# Recognition of a HutD/Ves family protein by a nanobody

The target was a HutD/Ves family protein from Caulobacteraceae.

Target sequence: MITTVLPASERTATPWKNGGGVTREVAVWPPGSGLDDFDWRVSMAEVREPGAFSLFPGVERCLTVIEGGLRLTFGGGRAVSLNARSEPSIFPGDRACHGLPVGGAVVDLNVMVRRGRFRSQVERLSNARWRPIGDVALLIALEPLSVIEETRSDHRTTLGVLDGLICAFAPAPPPPTLQVGGRALGVSISAL

Starting nanobody, numbered sequentially: QVQLQESGGGLVQAGGSLRLSCAASGNISSFSVMGWYRQAPGKEREFVAAIYYNGYTKYADSVKGRFTISRDNAKNTVYLQMNSLKPEDTAVYYCASNYGLYWGQGTQVTVSS

Backbone model:
């Protein structure tokens, strides 16, 4: 019902300690939380070089590739290859994971939640009617697009590339359906 | 179009108690989360407490055990019970809803030593 635009141009870049990439925070709860005390966090990473991902105790992580190809290697040598069409990859944020960009730099979206306190879901949208679920939802535009609240067709929001749109509702009554006029990622986070 | 109005602020001696109220113009049972933030002079606004639609509560470490957030859906009101107040609790207290998408105008709390 109520939405706020999170412009891509306002994000602060944080270089990684190893120099192999950059992270930009999209949204965090509670506001002002650091990496040790957030309840949930949505960020974008640019992965330029191979390297180990940071460990986050008690965190479940959902990684979705926006651009490029990324090979993830976990403890025991298991690997997953991801690209911009792959399903989101869910894995423990407190287990070892190594990322290898394939064929150039990678842009990915990361959703991190405290295990046992929150649940997340990321879905790819393309010219879709989307009913946000959970108690907070975030739409990330993958191209310039418009978002229309179905019950308020006069309320149109225009998003540029990688702009976010955040909204929040209790599960009942259900949130309004959004008409998404392009390619986007839909992020849903539920308090447990 | 949601309007939030805080009340219950004032001057209190250290060790005292206050109860803040946040009245909403909309049905608060439809909000995902409601909460309290505070801002002392010259400092950034900081999180104090939140209550989720499912009853889960979260508190800043500085207020745990002293402050209690609650809600009354019939009155469309969220409360912050503040006990054992300290001079460092002096601030303007803001009610917020839906992860900080809506804000009230604030109410002053002053704790004298």
């Amino acid at each position: 019902m109520i939405t706020t635009v999170l412009p891509a141009s306002e994000r602060t870049a944080t270089p990684w300690k190893n120099g192999g990439g950059v992270t930009r925070e999209v949204a965090v709860w509670p506001p002002g939380s650091g990496l040790d005390d957030f309840d949930w966090r949505v960020s974008m990473a640019e992965v330029r070089e191979p390297g180990a991902f940071s460990l986050f105790p008690g965190v479940e992580r959902c990684l979705t590739v926006i651009e490029g190809g990324l090979r993830l290697t976990f403890g025991g040598g298991r690997a997953v290859s991801l690209n911009a069409r792959s399903e989101p990859s869910i894995f423990p944020g407190d287990r070892a994971c190594h990322g290898l960009p394939v064929g150039g730099a990678v842009v990915d979206l990361n959703v991190m939640v405290r295990r046992g306190r929150f649940r997340s879901q990321v879905e790819r949208l393309s010219n879709a009617r989307w009913r946000p679920i959970g108690d907070v939802a975030l739409l990330i535009a993958l191209e310039p697009l418009s978002v229309i609240e179905e019950t308020r067709s006069d309320h149109r929001t225009t998003l540029g590339v990688l702009d976010g749109l955040i909204c929040a509702f209790a599960p009942a009554p259900p949130p309004p359906t959004l008409q998404v006029g392009g390619r986007a990622l839909g992020v849903s986070i539920s308090a447990l | 179009q949601v309007q939030l109005q805080e009340s219950g602020g004032g001057l209190v001696q250290a060790g005292g108690s206050l109860r803040l109220s946040c009245a909403a113009s909309g049905n608060i049972s439809s909000f995902s989360v409601m909460g309290w933030y505070r801002q002392a002079p010259g400092k950034e606004r900081e999180f104090v407490a939140a209550i989720y639609y499912n009853g889960y509560t979260k508190y800043a470490d500085s207020v745990k055990g002293r402050f209690t957030i609650s809600r009354d859906n019939a009155k469309n009101t969220v409360y912050l019970q503040m006990n054992s107040l300290k001079p460092e609790d002096t601030a303007v207290y803001y009610c917020a809803s839906n992860y900080g998408l809506y804000w009230g105008q604030g109410t002053q709390v002053t704790v004298s030593s």

All structures and binding outcomes described here were predicted by computation, and none was measured.

## CDR2 and CDR1 near the target's Arg117, Asp135 and C-terminus

The first design put arginine in place of Tyr56, a CDR2 residue that lay against the target's Arg117. With this substitution adopted, the binder was predicted to hold the target about as before, and the starting sequence remained the parent, the best design so far. Arg56 still packed on Arg117 despite their like charges, while the binder's Leu101 gained a contact with the target's Cys167. Position 56 appeared not to need an aromatic ring.

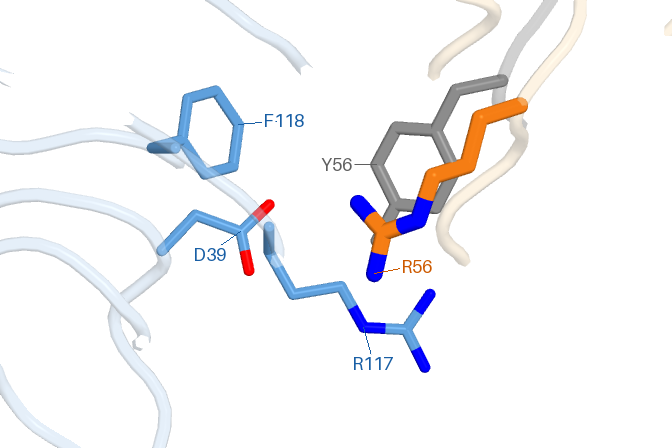
Arginine in place of Tyr56 near Asp39, Arg117 and Phe118, with the old side chain gray, the new one orange and target residues blue. The close-ups each come from a single predicted structure, whose polar contacts are dashed; the text follows the consensus of the predictions, so the two can differ.

The next design had phenylalanine in place of Asn54, which in CDR2 hydrogen-bonded to the backbone of the target's terminal Leu192. Benchmarked against the parent, it ranked lower for predicted binding and was set aside. No reliable pose emerged. A phenyl ring cannot reproduce the amide's hydrogen bond, which probably accounted for some of the loss.

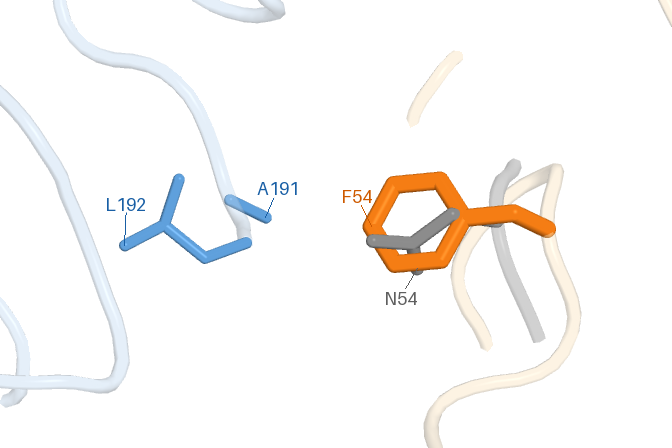
Phenylalanine in place of Asn54, laid onto the parent's pose, beside the target's Ala191 and Leu192.

In CDR1, aspartate was tried in place of Ser32, which rested on the target's Asp135. One would expect this design to bind far more weakly than the parent, and serine stayed. The binder could not be placed with confidence, plausibly because the substitution would bring two carboxylates together.

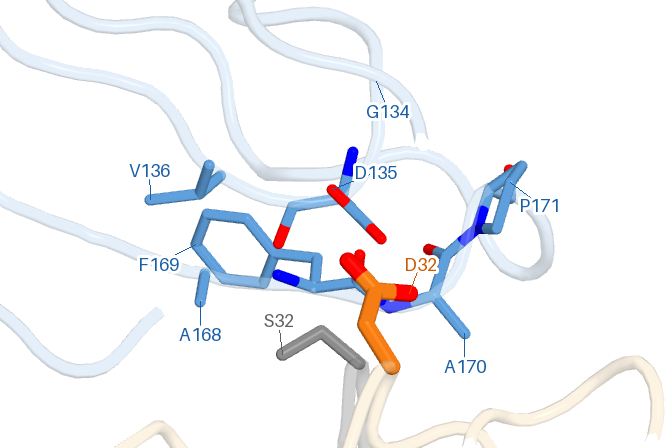
Aspartate in place of Ser32, laid onto the parent's pose, with target residues including Asp135, Val136 and Phe169.

Aspartate was also tried in place of Tyr53, a CDR2 residue that only grazed the target's Ala191. After this substitution, predicted affinity was roughly level with that of the parent, which was retained. Asp53 found no consistent partner, and the binder's Ser32 lost its contact with Asp135. The tyrosine had apparently contributed little.

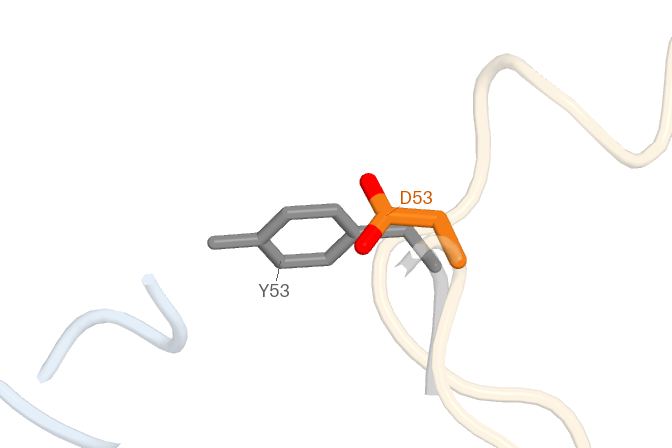
Aspartate in place of Tyr53, with the old binder laid onto the new pose and no target residue close enough to draw.

Phenylalanine in place of the same Tyr53 removed only the hydroxyl from the ring that brushed Ala191. Under this substitution, predicted affinity moved upward, and the design became the parent. Phe53 had no persistent target contact in this model, although the binder's Leu101 now reached the target's Met1. The local contacts did not explain the gain.

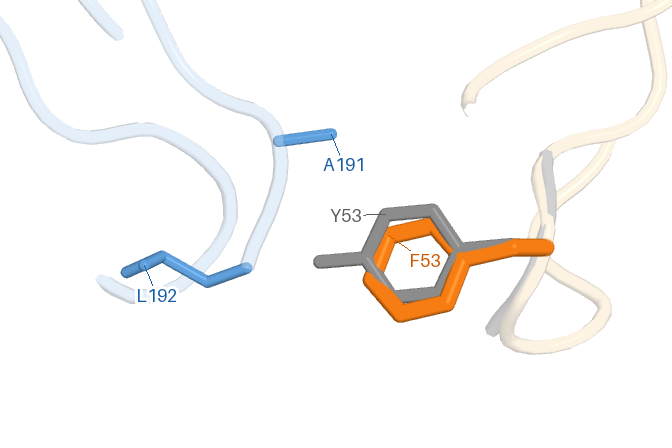
Phenylalanine in place of Tyr53, with the old binder laid onto the new pose, near the target's Ala191 and Leu192.

## The target's Trp29 to Asp39 segment and Pro171

Isoleucine was placed in CDR2 instead of Lys58. The lysine packed on the target's Pro30 and Asp39, formed a salt bridge with Asp39 and hydrogen-bonded to the backbone of Asp37. Once isoleucine was introduced, the binder was predicted to hold the target far more loosely, so the parent stood. No dependable pose was found. A branched hydrocarbon can supply neither polar interaction, and their loss was the likely cause.

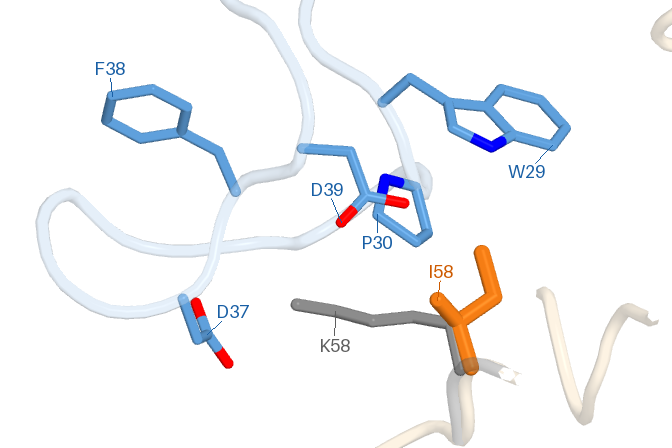
Isoleucine in place of Lys58, laid onto the parent's pose, with target residues including Pro30, Asp37 and Asp39.

Another design carried histidine in place of the binder's Ser30, a CDR1 residue in marginal contact with the target's Pro171. Set against the parent, it ranked far lower for predicted binding and was dropped. His30 did pack on Pro171, and the binder's Tyr37 and Tyr102 gained contacts with the target's Pro31 and Ile2, respectively. However, the binder's Phe47 lost Pro31 and its Tyr56 lost Asp39. The larger side chain may have disturbed how the binder sat, though these exchanges did not clearly explain so large a decline.

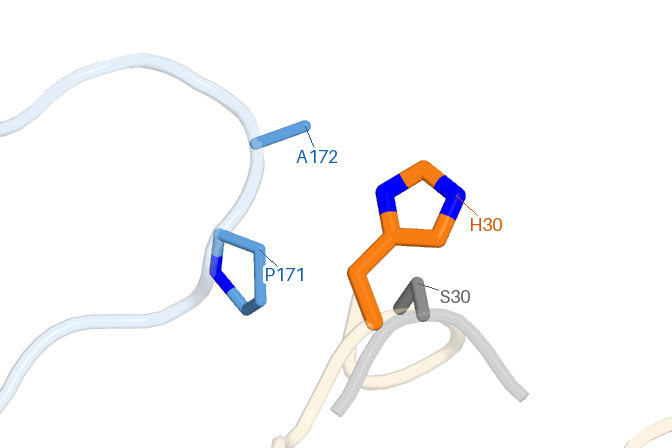
Histidine in place of the binder's Ser30, beside the target's Pro171 and Ala172.

Tryptophan in place of Lys58 offered a broad ring where the lysine had met the target's Pro30, Asp37 and Asp39. This design would be expected to bind much more weakly than the parent, and it was not kept. Its placement on the target was uncertain. As with isoleucine, hydrophobic surface seemed a poor exchange for a positive charge beside two aspartates.

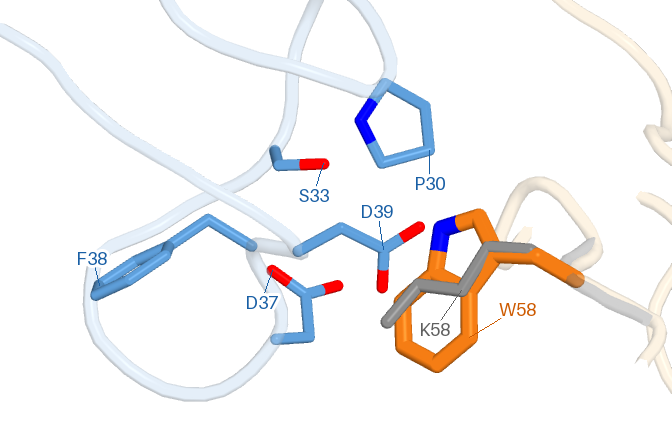
Tryptophan in place of Lys58, laid onto the parent's pose, with target residues including Pro30, Asp37 and Asp39.

Glutamate was then put in place of Tyr52, a CDR2 residue that hydrogen-bonded to the target's Trp29 and packed on Phe118 and Ala191. After the substitution, the binder showed a large predicted loss in affinity, and the parent was unchanged. Modelling gave no trustworthy pose. Glutamate probably failed to replace the ring's nonpolar contacts, while adding negative charge near the target's Asp39.

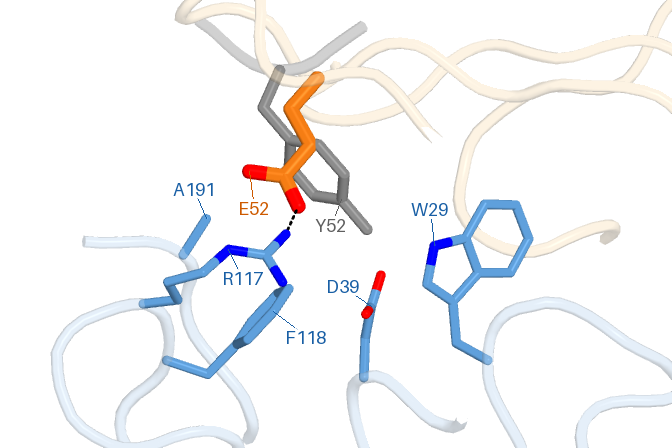
Glutamate in place of Tyr52, with the target's Trp29, Asp39, Arg117, Phe118 and Ala191.

Aspartate in place of Tyr52 presented a shorter acid to the same Trp29, Phe118 and Ala191. Under this substitution, computed affinity fell steeply, and tyrosine was retained. Again the pose was unresolved. The two acids together suggested that this partly aromatic surface disfavored a carboxylate at either length, although they did not separate the cost of adding charge from that of losing the ring.

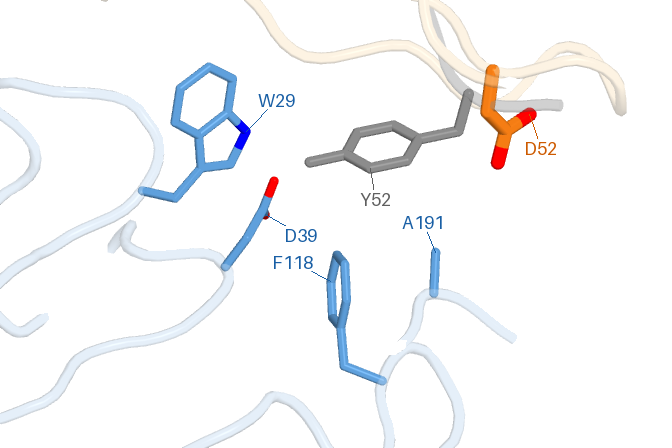
Aspartate in place of Tyr52, laid onto the parent's pose, with the target's Trp29, Asp39, Phe118 and Ala191.

## CDR3 against the target's N-terminus and strands

Tyrosine was introduced in place of Leu101, a CDR3 residue that packed on the target's Met1, Ile2, Ala168, Phe169 and Ala170. With tyrosine adopted, the binder was predicted to hold the target more tightly, and this design, which also carried Phe53, became the parent. Tyr101 kept those contacts and added a hydrogen bond to the backbone of Met1. The binder's Tyr102 gained packing on Ala170, while its Tyr56 lost packing on Asp39. A ring with a polar tip probably suited a hydrophobic patch bordered by accessible backbone.

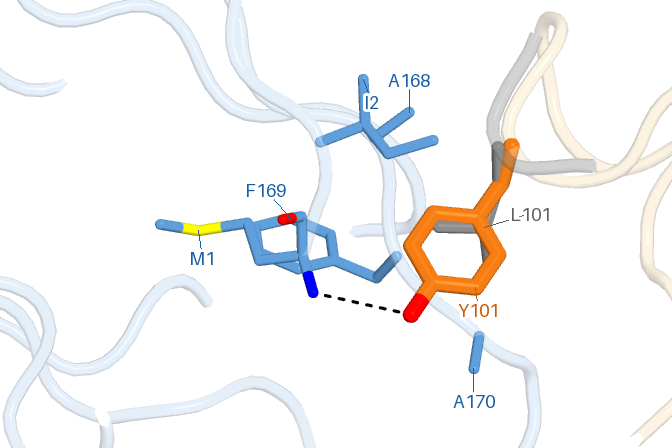
Tyrosine in place of Leu101, with the target's Met1, Ile2, Ala168, Phe169 and Ala170.

Nearby in CDR3, leucine was tried in place of Tyr99, which lay against the target's Trp29, Trp40, Asp135 and Val136. Benchmarked against the parent, the design ranked much lower for predicted binding and was not carried forward. Leu99 still touched both tryptophans and Val136, but left Asp135 for Ile166 and Ala168, and the pose shifted. The binder's Ser32 gained hydrogen bonds to the target backbone, whereas its Phe31 lost Pro171, Tyr52 lost a hydrogen bond to Asp39, and Phe53 lost Ala191. The tyrosine seemed to set the register of the wider interface.

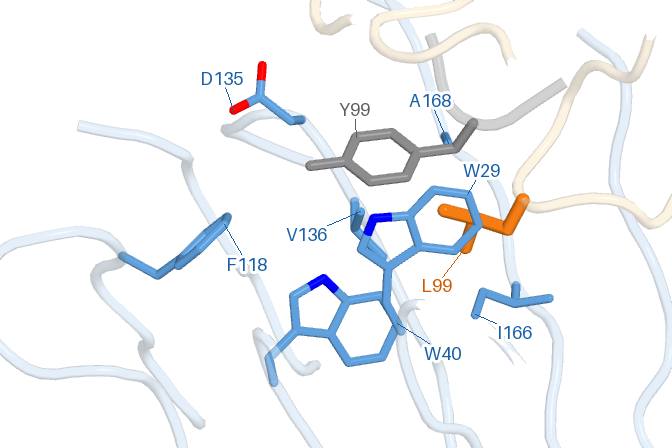
Leucine in place of Tyr99, with target residues including Trp29, Trp40, Val136, Ile166 and Ala168.

Methionine in place of Tyr99 put a flexible chain where the ring had met those same tryptophans, Asp135 and Val136. One would expect this design to bind far more weakly, and the parent was kept. No convincing pose resulted. Taken with leucine, this implied that hydrophobicity alone was insufficient, and that the site preferred tyrosine's flat ring, its hydroxyl or both.

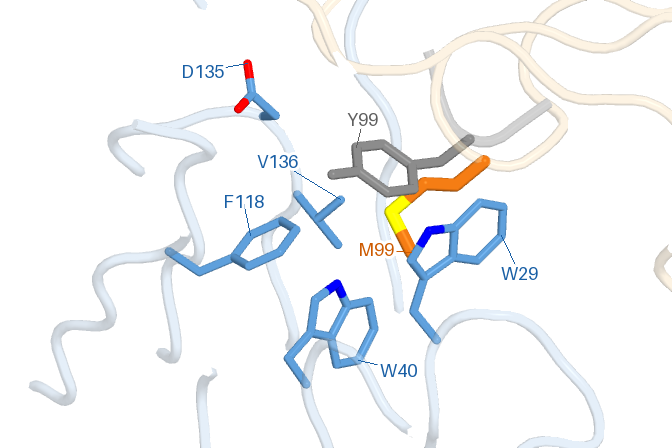
Methionine in place of Tyr99, with the target's Trp29, Trp40, Phe118, Asp135 and Val136.

## Polar contacts at the target's Asp135, Asp39 and Phe169

Arginine was put in place of the binder's Ser32, which by now made only slight contact with the target's Asp135. After this substitution, the binder showed a predicted gain in affinity, and the design became the parent, retaining Phe53 and Tyr101. Arg32 packed on Asp135, formed a salt bridge with it and hydrogen-bonded to the backbone of Ala191. The binder's Tyr56 gained packing on Asp39 and Phe118, and its Asn98 on Pro171. Lost were the hydrogen bonds from Tyr52 to Asp39 and from Tyr101 to Met1, and the contact of Tyr102 with Ala170. Given the opposite result with aspartate, charge complementarity was the likeliest reason.

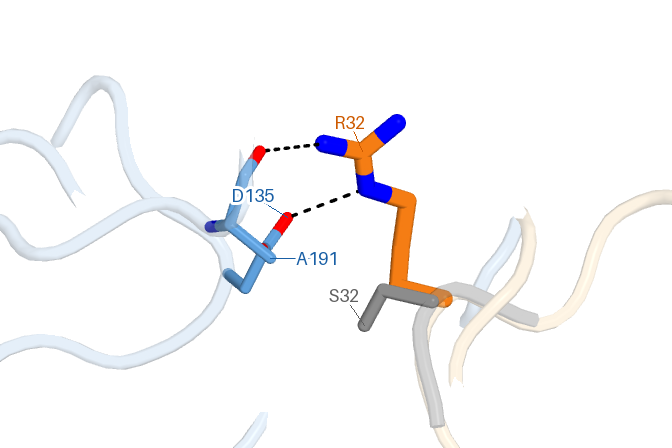
Arginine in place of Ser32, with the target's Asp135 and Ala191.

Valine was next tried in place of Tyr56, which now hydrogen-bonded to the target's Asp39 and packed on Asp39, Arg117 and Phe118. Under this substitution, predicted affinity hardly moved, and the parent stayed. Val56 merely skimmed Arg117. The binder's Tyr52 regained its hydrogen bond to Asp39, perhaps compensating, while Lys58 lay near the like charge of Arg117 and Asn98 lost Pro171. As with arginine earlier, the ring at position 56 appeared dispensable.

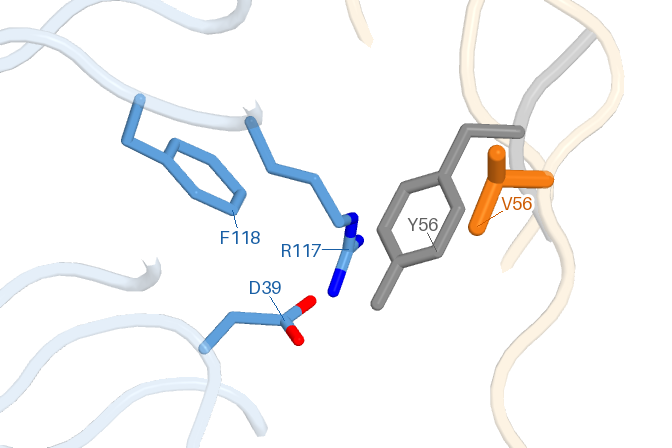
Valine in place of Tyr56, with the target's Asp39, Arg117 and Phe118.

Methionine in place of Lys58 kept a long, unbranched chain but removed the amine that engaged the target's Asp39 and the backbone of Asp37. Once it was adopted, the binder was predicted to bind far more loosely, so lysine remained. The model settled on no reliable pose. Because methionine approximates lysine's shape, this was the clearest indication that the charged tip mattered.

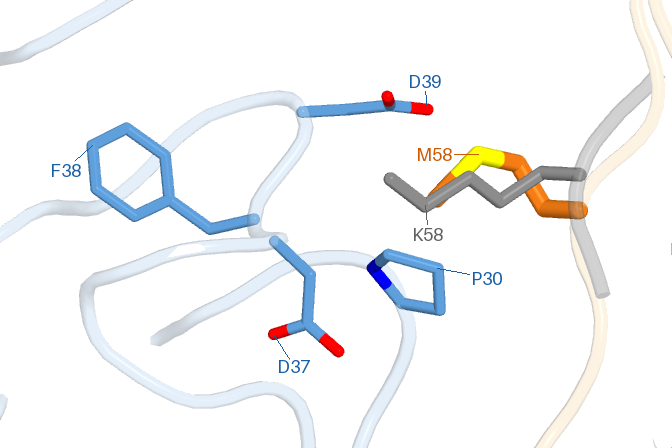
Methionine in place of Lys58, laid onto the parent's pose, with the target's Pro30, Asp37, Phe38 and Asp39.

In CDR3, leucine was put in place of Asn98, which hydrogen-bonded to the backbone of the target's Phe169 and packed on Pro171. Compared with the parent, this design ranked far lower for predicted binding and was discarded. Leu98 packed on Ala168 and Phe169 without the hydrogen bond. The binder's Phe47 gained a contact with Trp29, while its Tyr102 lost Pro171. Since the two side chains are similar in size, the missing amide was the probable cause.

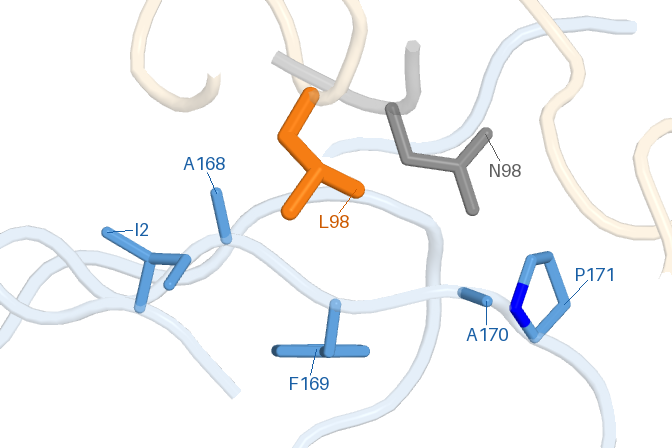
Leucine in place of Asn98, with the target's Ile2, Ala168, Phe169, Ala170 and Pro171.

## The interface as a whole

The best design combined arginine in place of Ser32, phenylalanine in place of Tyr53 and tyrosine in place of Leu101. Its predicted binding was far better than that of the starting nanobody, and its interface was modelled with confidence.

Final sequence: QVQLQESGGGLVQAGGSLRLSCAASGNISSFRVMGWYRQAPGKEREFVAAIYFNGYTKYADSVKGRFTISRDNAKNTVYLQMNSLKPEDTAVYYCASNYGYYWGQGTQVTVSS

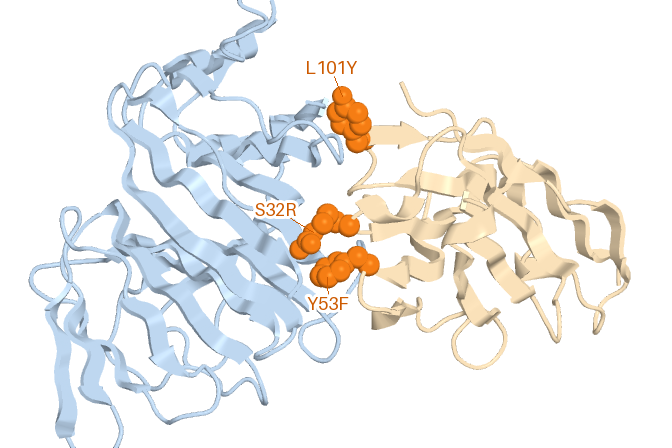
The whole final complex, with the target pale blue, the binder pale orange and the side chains that differ from the start as orange spheres.

The predictions favored positive side chains facing the target's aspartates: Arg32 at Asp135, and Lys58 at Asp39 and the backbone of Asp37. They favored tyrosines on its hydrophobic surfaces: Tyr52 at Trp29, Phe118 and Ala191, Tyr99 at Trp29, Trp40 and Val136, and Tyr101 between the N-terminus and Ala168 to Ala170. They also favored keeping Asn54 and Asn98, whose amides bonded to the target backbone at Leu192 and Phe169. The binder's position 56 was permissive, and position 53 did best with phenylalanine, which in the final model packed on Ala191 and Leu192.

On the binder, the predictions argued against acids at positions 32 and 52, uncharged replacements for Lys58, aliphatic replacements for Tyr99, hydrophobic replacements for Asn54 or Asn98, and histidine in place of Ser30.